The site on this YukD, a Type VII secretion system (Wss) protein from Lewinellaceae, mixes two kinds of chemistry. Phenylalanines, leucines and a proline lie among many acidic side chains, so a binder has to cover nonpolar surface while accommodating the charges beside it.

The target sequence, which may be one domain of the protein: MSDFLNIVVRVMPGGEQLDVELPRFSTGQEILEGLLSENVAPRQTQQGEPLFYELISKTGNVRIEDHKTLHDLGIHDGETILLVPDLVAGSRIDR

The starting design, an 85-residue minibinder: SEERRRKIHMAAKLAVRLIRRAKRERDPRSREEVRIALEYFERSVDLSPEDRRRFEEEAREIERRGFDPEEAERLFERVLRRAEQ

A model of the two together, with the target as the first chain:
């Protein structure tokens, strides 16, 4: 099994794709922070409201949790991972 | 190009994050994590032939001394500082 995976990151909802090589043992938190630090997606709405994101394995339809590695989740070389606005922020909307 | 530069910056930052995690955790796999981070950095950062040769020489010394994550972190930071100028 290779130490590195070629991953397609799809930025939702617009669908822009980024081809990235990621270490198999990178965690969801590390990957998410890496993507957002490079401004691949807006961090605020047009109205200035904060946007939060999560990573979702397209093939497995499973959230890539902050402390799990791509290896832990069985993510395959060439897989697409979605960078999705946290629509379930509805659990935080009542805040 | 801008897209390529973004990918390089992301990869470099991720390599640094891996090294910093290896420093914090000091678990049995820390040496392997440093080795992987060094390889990832070398594969992902677009170094000139001379800078690549120097990086490989320094990485070999880090390997010889036991994959000290502090040494790897300093190597990454020096290279990144130069590349951003």
């Amino acid at each position: 099994m290779s130490d590195f995976l070629n991953i397609v990151v799809r930025v939702m909802p617009g669908g822009e794709q980024l081809d990235v090589e990621l270490p198999r043992f990178s965690t969801g938190q590390e990957i998410l922070e890496g993507l957002l630090s490079e401004n691949v997606a807006p961090r605020q709405t047009q109205q200035g409201e904060p946007l939060f994101y999560e990573l979702i394995s397209k093939t497995g339809n499973v959230r890539i949790e902050d402390h799990k590695t791509l290896h832990d989740l069985g993510i395959h070389d060439g897989e697409t991972i979605l960078l999705v606005p946290d629509l379930v922020a509805g659990s935080r909307i009542d805040r | 190009s801008e897209e390529r530069r973004r990918k390089i910056h992301m990869a470099a930052k991720l390599a640094v994050r891996l090294i910093r995690r290896a420093k914090r955790e000091r678990d049995p796999r820390s040496r392997e994590e440093v080795r992987i981070a060094l390889e990832y950095f070398e594969r992902s950062v677009d170094l000139s032939p001379e800078d690549r040769r120097r990086f490989e020489e320094e990485a070999r010394e880090i390997e010889r001394r036991g994959f000290d994550p502090e040494e790897a972190e300093r190597l990454f930071e020096r290279v990144l500082r130069r590349a951003e100028q």

All structures and outcomes here are computed rather than measured, so any statement about binding is a prediction from a modelled interface.

The binder meets the target with two helices. The first runs along the target's helix from Glu30 to Glu38 and the loop before it, while the second lies over target Asp3, Phe4 and the stretch from Glu21 to Phe25. Each variant is built on and compared with the template, the best design so far. Mutations are always in the binder.

## Variant 1: positions 10 and 29

Methionine 10 goes to glutamine, and arginine 29 to valine. Met10, in the first helix, rests on target Gly34 and Leu35, while Arg29, in the second, has no steady partner. The predicted effect is strongly negative, and no reliable pose emerges. A polar amide may suit that nonpolar spot poorly, but either mutation could be responsible.

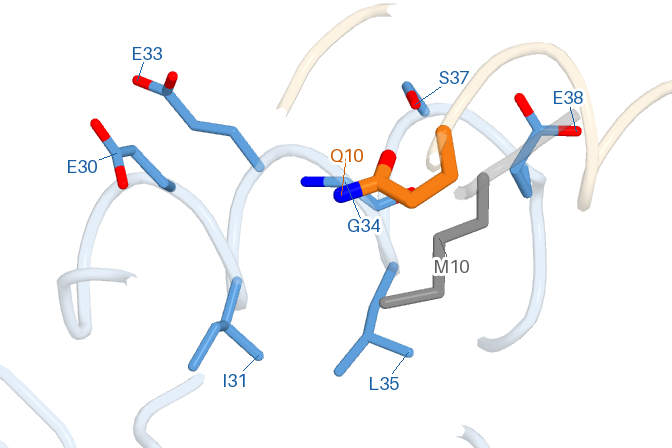
Methionine 10 to glutamine, overlaid on the template's pose near target Gly34 and Leu35, with the old side chain gray, the new one orange and target residues blue. Only one of the repeated predictions is pictured each time, with dashes for its possible hydrogen bonds; only those that persist from model to model count as bonds in the text.

## Variant 2: position 46

Aspartate 46, a loop residue with no steady target contact, goes to glycine. This is predicted to be beneficial, and the variant becomes the template. Gly46 makes no steady contact either, but binder Met10 now reaches target Val20, and binder Leu18 reaches target Ser26. Glycine permits backbone angles that other residues disfavor, so the loop may let the helices settle differently.

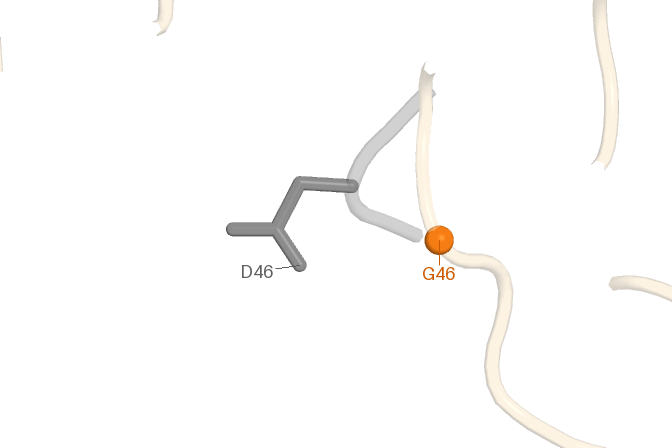
Aspartate 46 to glycine, with no target residue near enough to draw.

## Variant 3: positions 36 and 39

Isoleucine 36 goes to tryptophan, and glutamate 39 to glutamine. Both second-helix residues touch target Phe4; Ile36 also lies against target Asp3, and Glu39 brings a like charge near it. By the model, the variant is far less likely to bind, and its placement is uncertain. The bulky indole may outweigh any relief of repulsion, though the two effects cannot be separated.

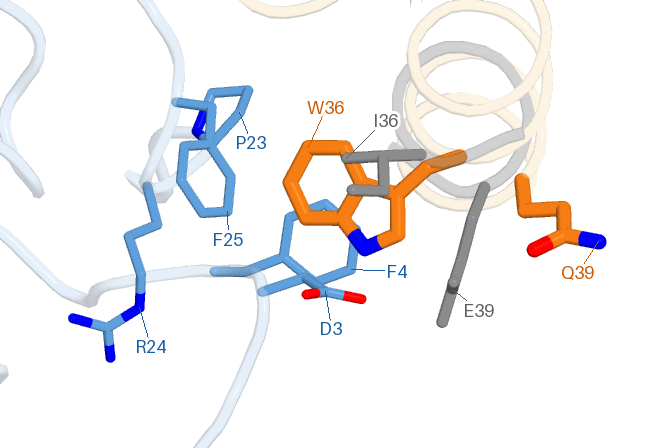
Isoleucine 36 to tryptophan and glutamate 39 to glutamine, overlaid on the template's pose by target Asp3, Phe4 and Phe25.

## Variant 4: position 36

Isoleucine 36, against target Asp3 and Phe4, goes to valine. The predicted effect is negative. Val36 keeps both contacts and adds target Phe25, while binder Arg6 loses target Val40. Being one carbon smaller, valine may fill the space less well, but the contacts offer no clear explanation.

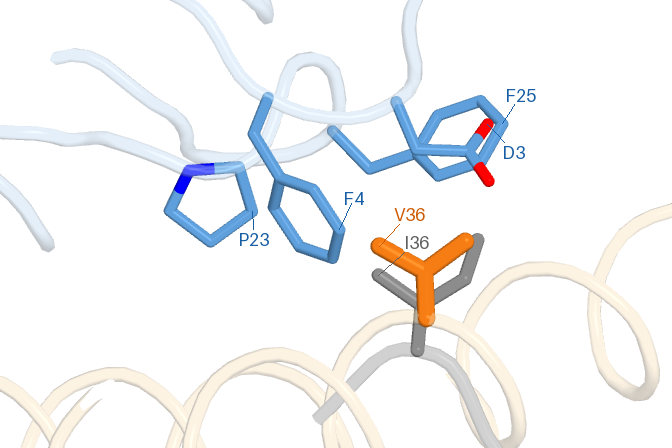
Isoleucine 36 to valine, beside target Asp3, Phe4 and Phe25.

## Variant 5: positions 7 and 9

In the first helix, lysine 7 goes to valine and histidine 9 to tyrosine. Lys7 hydrogen-bonds to the backbone of target Asp19, and His9 only grazes target Glu38. The pair is predicted to be highly deleterious, leaving no dependable pose. Valine cannot make that hydrogen bond and favors helices less, though the larger ring at 9 may also matter.

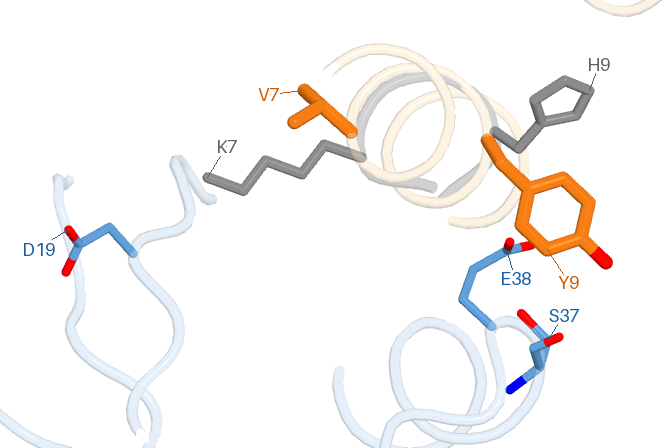
Lysine 7 to valine and histidine 9 to tyrosine, overlaid on the template's pose near target Asp19 and Glu38.

## Variant 6: position 6

Arginine 6, which lies across target Glu38 and Val40, goes to aspartate. Binding becomes much less likely by the model, which cannot place the variant with confidence. Aspartate probably lacks the reach to cover these residues, and it brings negative charge toward a glutamate.

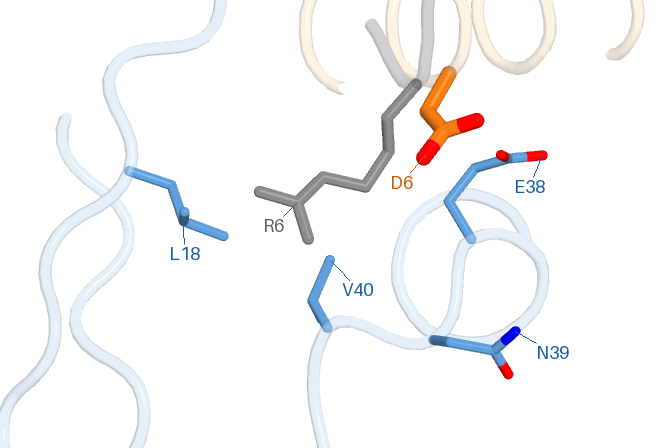
Arginine 6 to aspartate, overlaid on the template's pose by target Glu38 and Val40.

## Variant 7: positions 6 and 10

Arginine 6 goes to histidine, and methionine 10 to valine. Arg6 covers target Glu38 and Val40, and Met10 spans target Val20, Gly34, Leu35 and Glu38. The predicted effect is negative and large. His6 merely brushes the old partners, and Val10 keeps only Leu35 and Glu38. Both side chains are shorter, which suggests that this end of the helix needs reach.

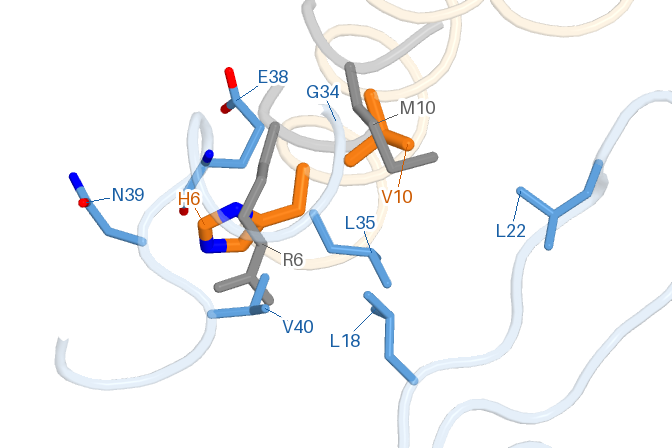
Arginine 6 to histidine and methionine 10 to valine, facing target Gly34, Leu35, Glu38 and Val40.

## Variant 8: positions 29 and 39

Arginine 29 goes to lysine, and glutamate 39 to isoleucine. Arg29 has no lasting contact, while Glu39 touches target Phe4 near the like charge of Asp3. The variant is predicted to be strongly deleterious and has no trustworthy pose. The contacts do not explain this, since a nonpolar residue beside Phe4 looks reasonable.

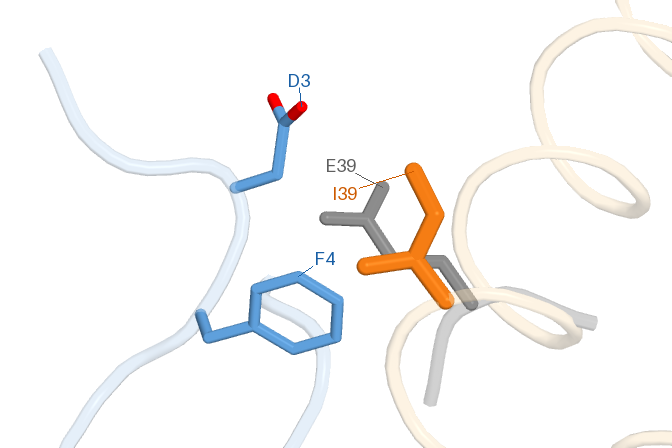
Glutamate 39 to isoleucine, next to target Asp3 and Phe4.

## Variant 9: position 18

Leucine 18, in the first helix against target Pro23 and Ser26, goes to lysine. By the model, this design is far less likely to bind, and no reliable pose is found. The likely cost is putting a charge, which prefers water, where a nonpolar group covered the proline ring.

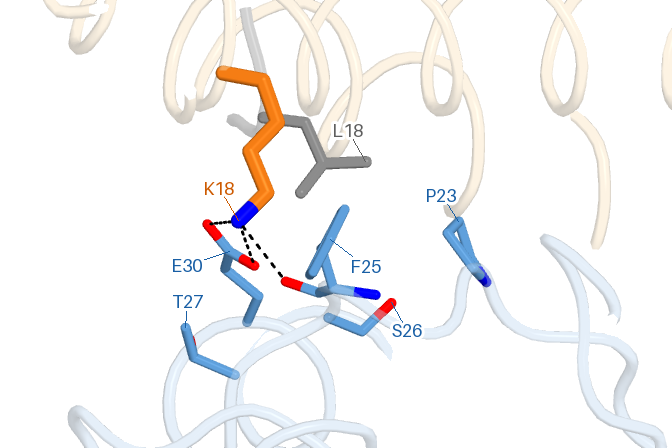
Leucine 18 to lysine, near target Pro23, Ser26 and Glu30.

## Variant 10: positions 6 and 21

Arginine 6 goes to lysine, and arginine 21 to glutamine. Arg6 rests on target Glu38 and Val40. Arg21, also in the first helix, hydrogen-bonds to the backbone of target Phe25, touches Thr27 and forms a salt bridge with Glu30. The predicted effect is sharply negative, with the pose unresolved. Glutamine cannot form that bridge, although losing the guanidinium group at 6 may contribute too.

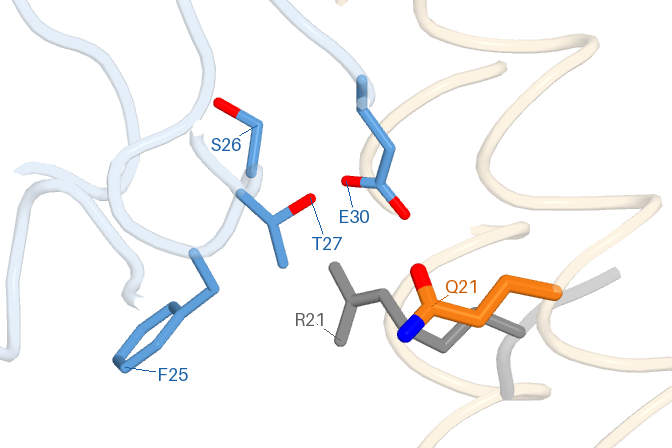
Arginine 21 to glutamine, overlaid on the template's pose by target Phe25, Thr27 and Glu30.

## Variant 11: position 18

Leucine 18, on target Pro23 and Ser26, goes to asparagine. This is predicted to be very deleterious, and the model settles on no pose. Asparagine is near leucine in size but polar and a weaker helix former, so removing nonpolar surface seems costly even without adding charge.

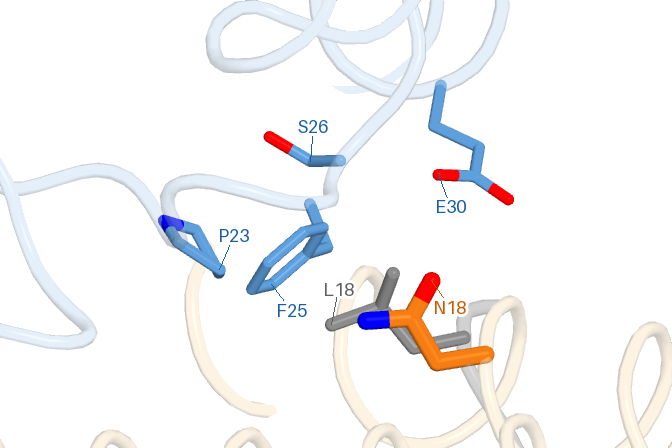
Leucine 18 to asparagine, overlaid on the template's pose near target Pro23 and Ser26.

## Variant 12: position 36

Isoleucine 36, which contacts target Asp3 and Phe4, goes to arginine. The variant is much less likely to bind, by the model. Arg36 forms a salt bridge with Asp3 and touches target Phe25, and binder Glu39 no longer sits close to Asp3. However, Arg36 loses Phe4, so better charge pairing apparently cannot replace a snug nonpolar fit.

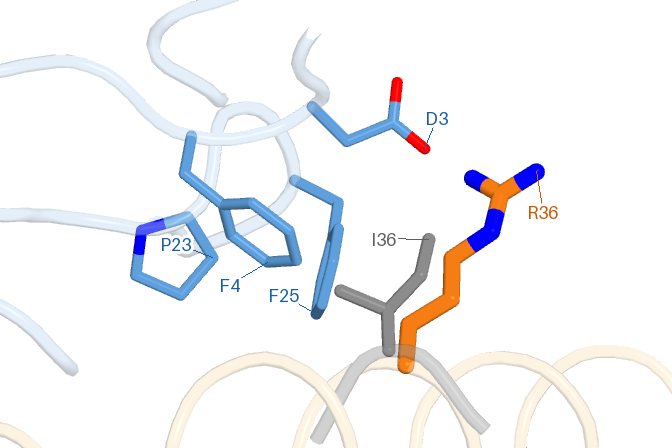
Isoleucine 36 to arginine, among target Asp3, Phe4 and Phe25.

## Variant 13: positions 18 and 29

Leucine 18 goes to asparagine, and arginine 29 to methionine. Leu18 covers target Pro23 and Ser26, while Arg29 has no steady partner. A large negative effect is predicted, without a dependable pose. Asn18 alone has a similar result, so Met29 offers no evident rescue.

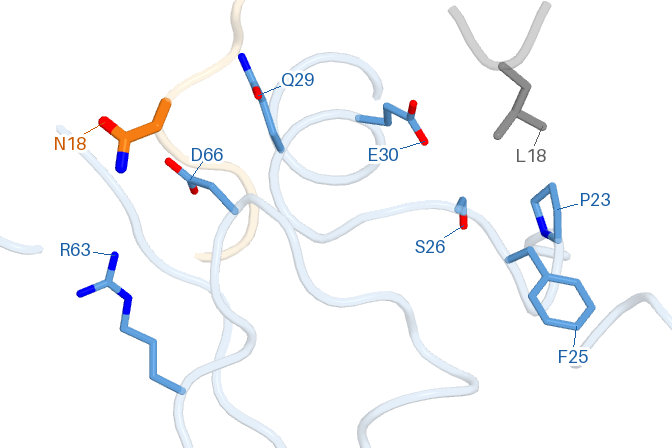
Leucine 18 to asparagine, overlaid on the template's pose with target Pro23, Phe25, Ser26 and Glu30.

## Variant 14: positions 6 and 40

Arginine 6 goes to asparagine, and tyrosine 40 to arginine. Arg6 touches target Glu38 and Val40. From the second helix, Tyr40 nestles among target Phe4, Glu21, Leu22 and Pro23 and hydrogen-bonds to the Glu21 backbone. Together the mutations are predicted to be severely deleterious, and the placement is uncertain. Losing so well-connected a ring is a plausible cause, as is shortening residue 6.

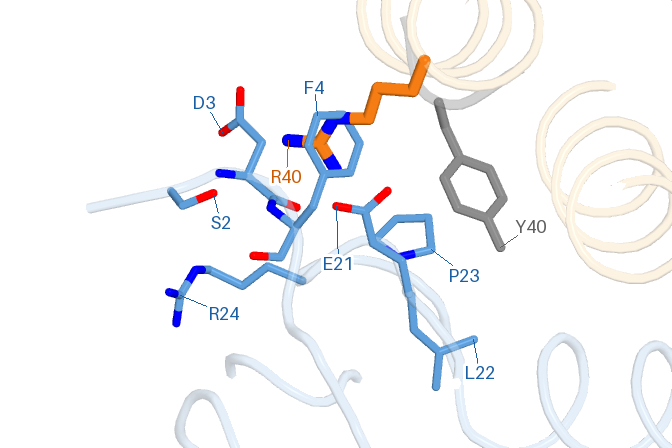
Tyrosine 40 to arginine, overlaid on the template's pose by target Phe4, Glu21, Leu22 and Pro23.

## Variant 15: positions 18 and 36

Leucine 18 goes to methionine, and isoleucine 36 to valine. Leu18 lies on target Pro23 and Ser26, and Ile36 on target Asp3 and Phe4. The predicted effect is positive, and both mutations enter the template.

Both new residues keep the old contacts and reach target Phe25, and Met18 also touches target Glu30. Salt bridges appear between binder Arg29 and target Asp72, and between binder Glu32 and target Arg24. Binder Lys13 gains target Ser37, while binder Arg6, Lys7 and Arg17 each give up a contact. Since Val36 alone is unfavorable, the gain probably comes from the longer, flexible methionine or from the combination.

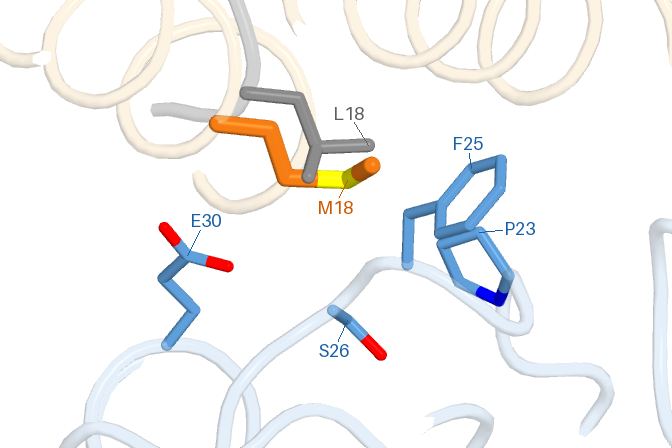
Leucine 18 to methionine, against target Pro23, Phe25, Ser26 and Glu30.

## Variant 16: positions 18 and 43

Methionine 18 goes to valine, and arginine 43 to glutamate. Met18 spans target Pro23, Phe25, Ser26 and Glu30. Arg43, in the second helix, touches target Phe4 and pairs with Glu21. The model finds binding far less likely and gives no reliable pose. Valine may be too short, and Glu43 would turn attraction into repulsion; either could suffice.

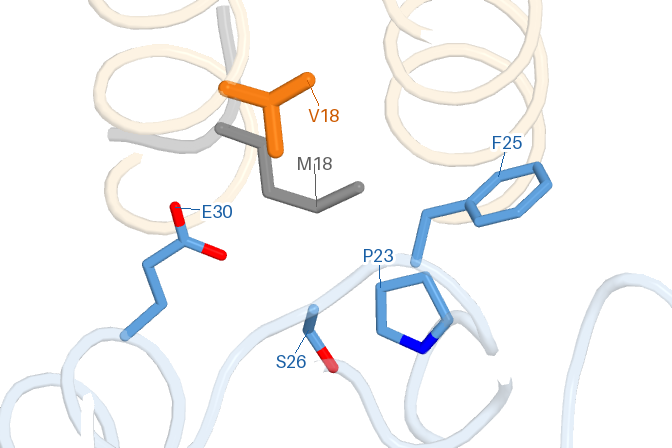
Methionine 18 to valine, overlaid on the template's pose near target Pro23, Phe25, Ser26 and Glu30.

## Variant 17: position 32

Glutamate 32 goes to tyrosine. This second-helix residue bridges to target Arg24 and touches Phe25, with the like charge of Asp3 nearby. The mutation is predicted to be strongly deleterious.

Tyr32 keeps Phe25 and hydrogen-bonds to Asp3, but the Arg24 bridge is gone. Binder Met18 and Arg29 lose target Phe25, and Arg29 also loses target Asp72, although binder Lys7 regains its bond to target Asp19. The ring seems to disrupt a network worth more than the repulsion it removes.

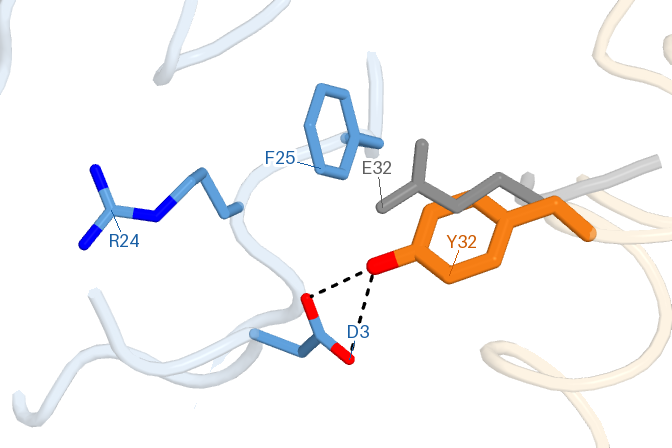
Glutamate 32 to tyrosine, beside target Asp3, Arg24 and Phe25.

## Variant 18: position 18

Methionine 18, covering target Pro23, Phe25, Ser26 and Glu30, goes to lysine. The predicted effect is heavily negative. Lys18 bridges to Glu30 and hydrogen-bonds to the Phe25 backbone, but binder Arg21 loses its own bond to that backbone, and other first-helix contacts shift. Lysine appears to compete for partners that Arg21 already serves while abandoning Pro23.

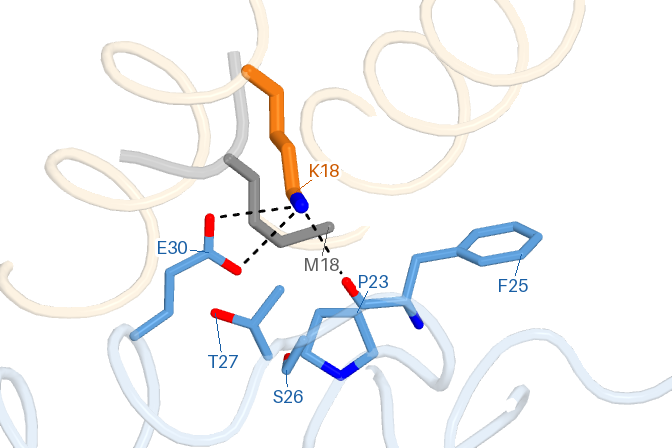
Methionine 18 to lysine, near target Pro23, Phe25 and Glu30.

## Variant 19: positions 18 and 29

Methionine 18 goes to histidine, and arginine 29 to leucine. Met18 rests on target Pro23, Phe25, Ser26 and Glu30, while Arg29 touches Phe25 and bridges to target Asp72. By the model, the variant is much less likely to bind, and its pose is undetermined. The rigid, polar ring and the missing salt bridge are both possible causes.

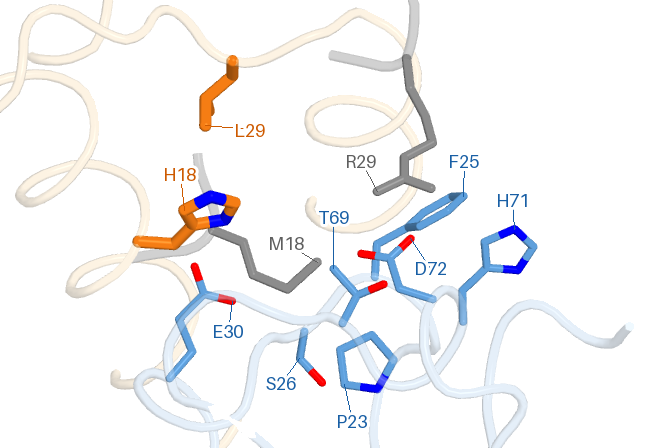
Methionine 18 to histidine and arginine 29 to leucine, overlaid on the template's pose by target Pro23, Phe25 and Asp72.

## The final design

The best design overall is variant 15, which carries leucine 18 to methionine, isoleucine 36 to valine and aspartate 46 to glycine. By the model, it is far more likely to bind than the starting design, and its interface is predicted with confidence.

Its sequence: SEERRRKIHMAAKLAVRMIRRAKRERDPRSREEVRVALEYFERSVGLSPEDRRRFEEEAREIERRGFDPEEAERLFERVLRRAEQ

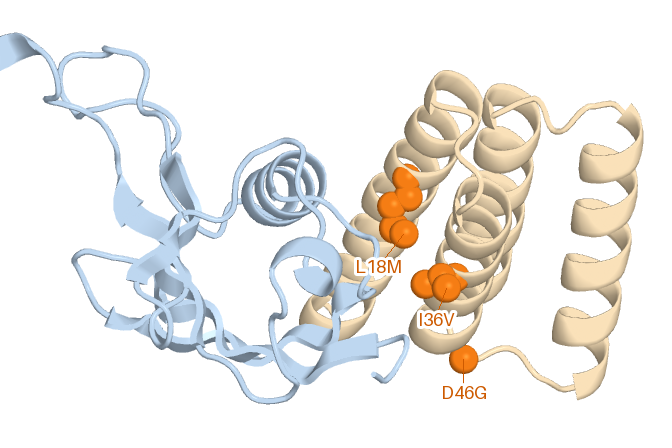
The final complex, with the target pale blue, the binder pale orange and the side chains that differ from the start as orange spheres.

## What this target wants

The predictions favor nonpolar cover for target Phe4, Pro23 and Phe25. That means a long, uncharged side chain such as methionine at binder position 18, and a compact aliphatic one at 36, where valine is favored only together with Met18. Binder Met10, Leu14 and Tyr40 extend this surface, although none is tested alone. Away from the interface, glycine is preferred to aspartate at loop position 46.

Around this center, the modelled interface uses long charged side chains. Binder Arg17, Arg21, Arg29, Arg35 and Arg43 pair with target Glu33, Glu30, Asp72, Asp3 and Glu21, respectively. Binder Glu32 pairs with target Arg24, and binder Arg6 lies along target Glu38. Of these, only Arg6 and Glu32 are probed by single mutations.

The predictions disfavor lysine or asparagine at 18, arginine at 36, aspartate at 6 and tyrosine at 32. Above all, they argue against trading nonpolar packing for a new salt bridge, even on so acidic a target.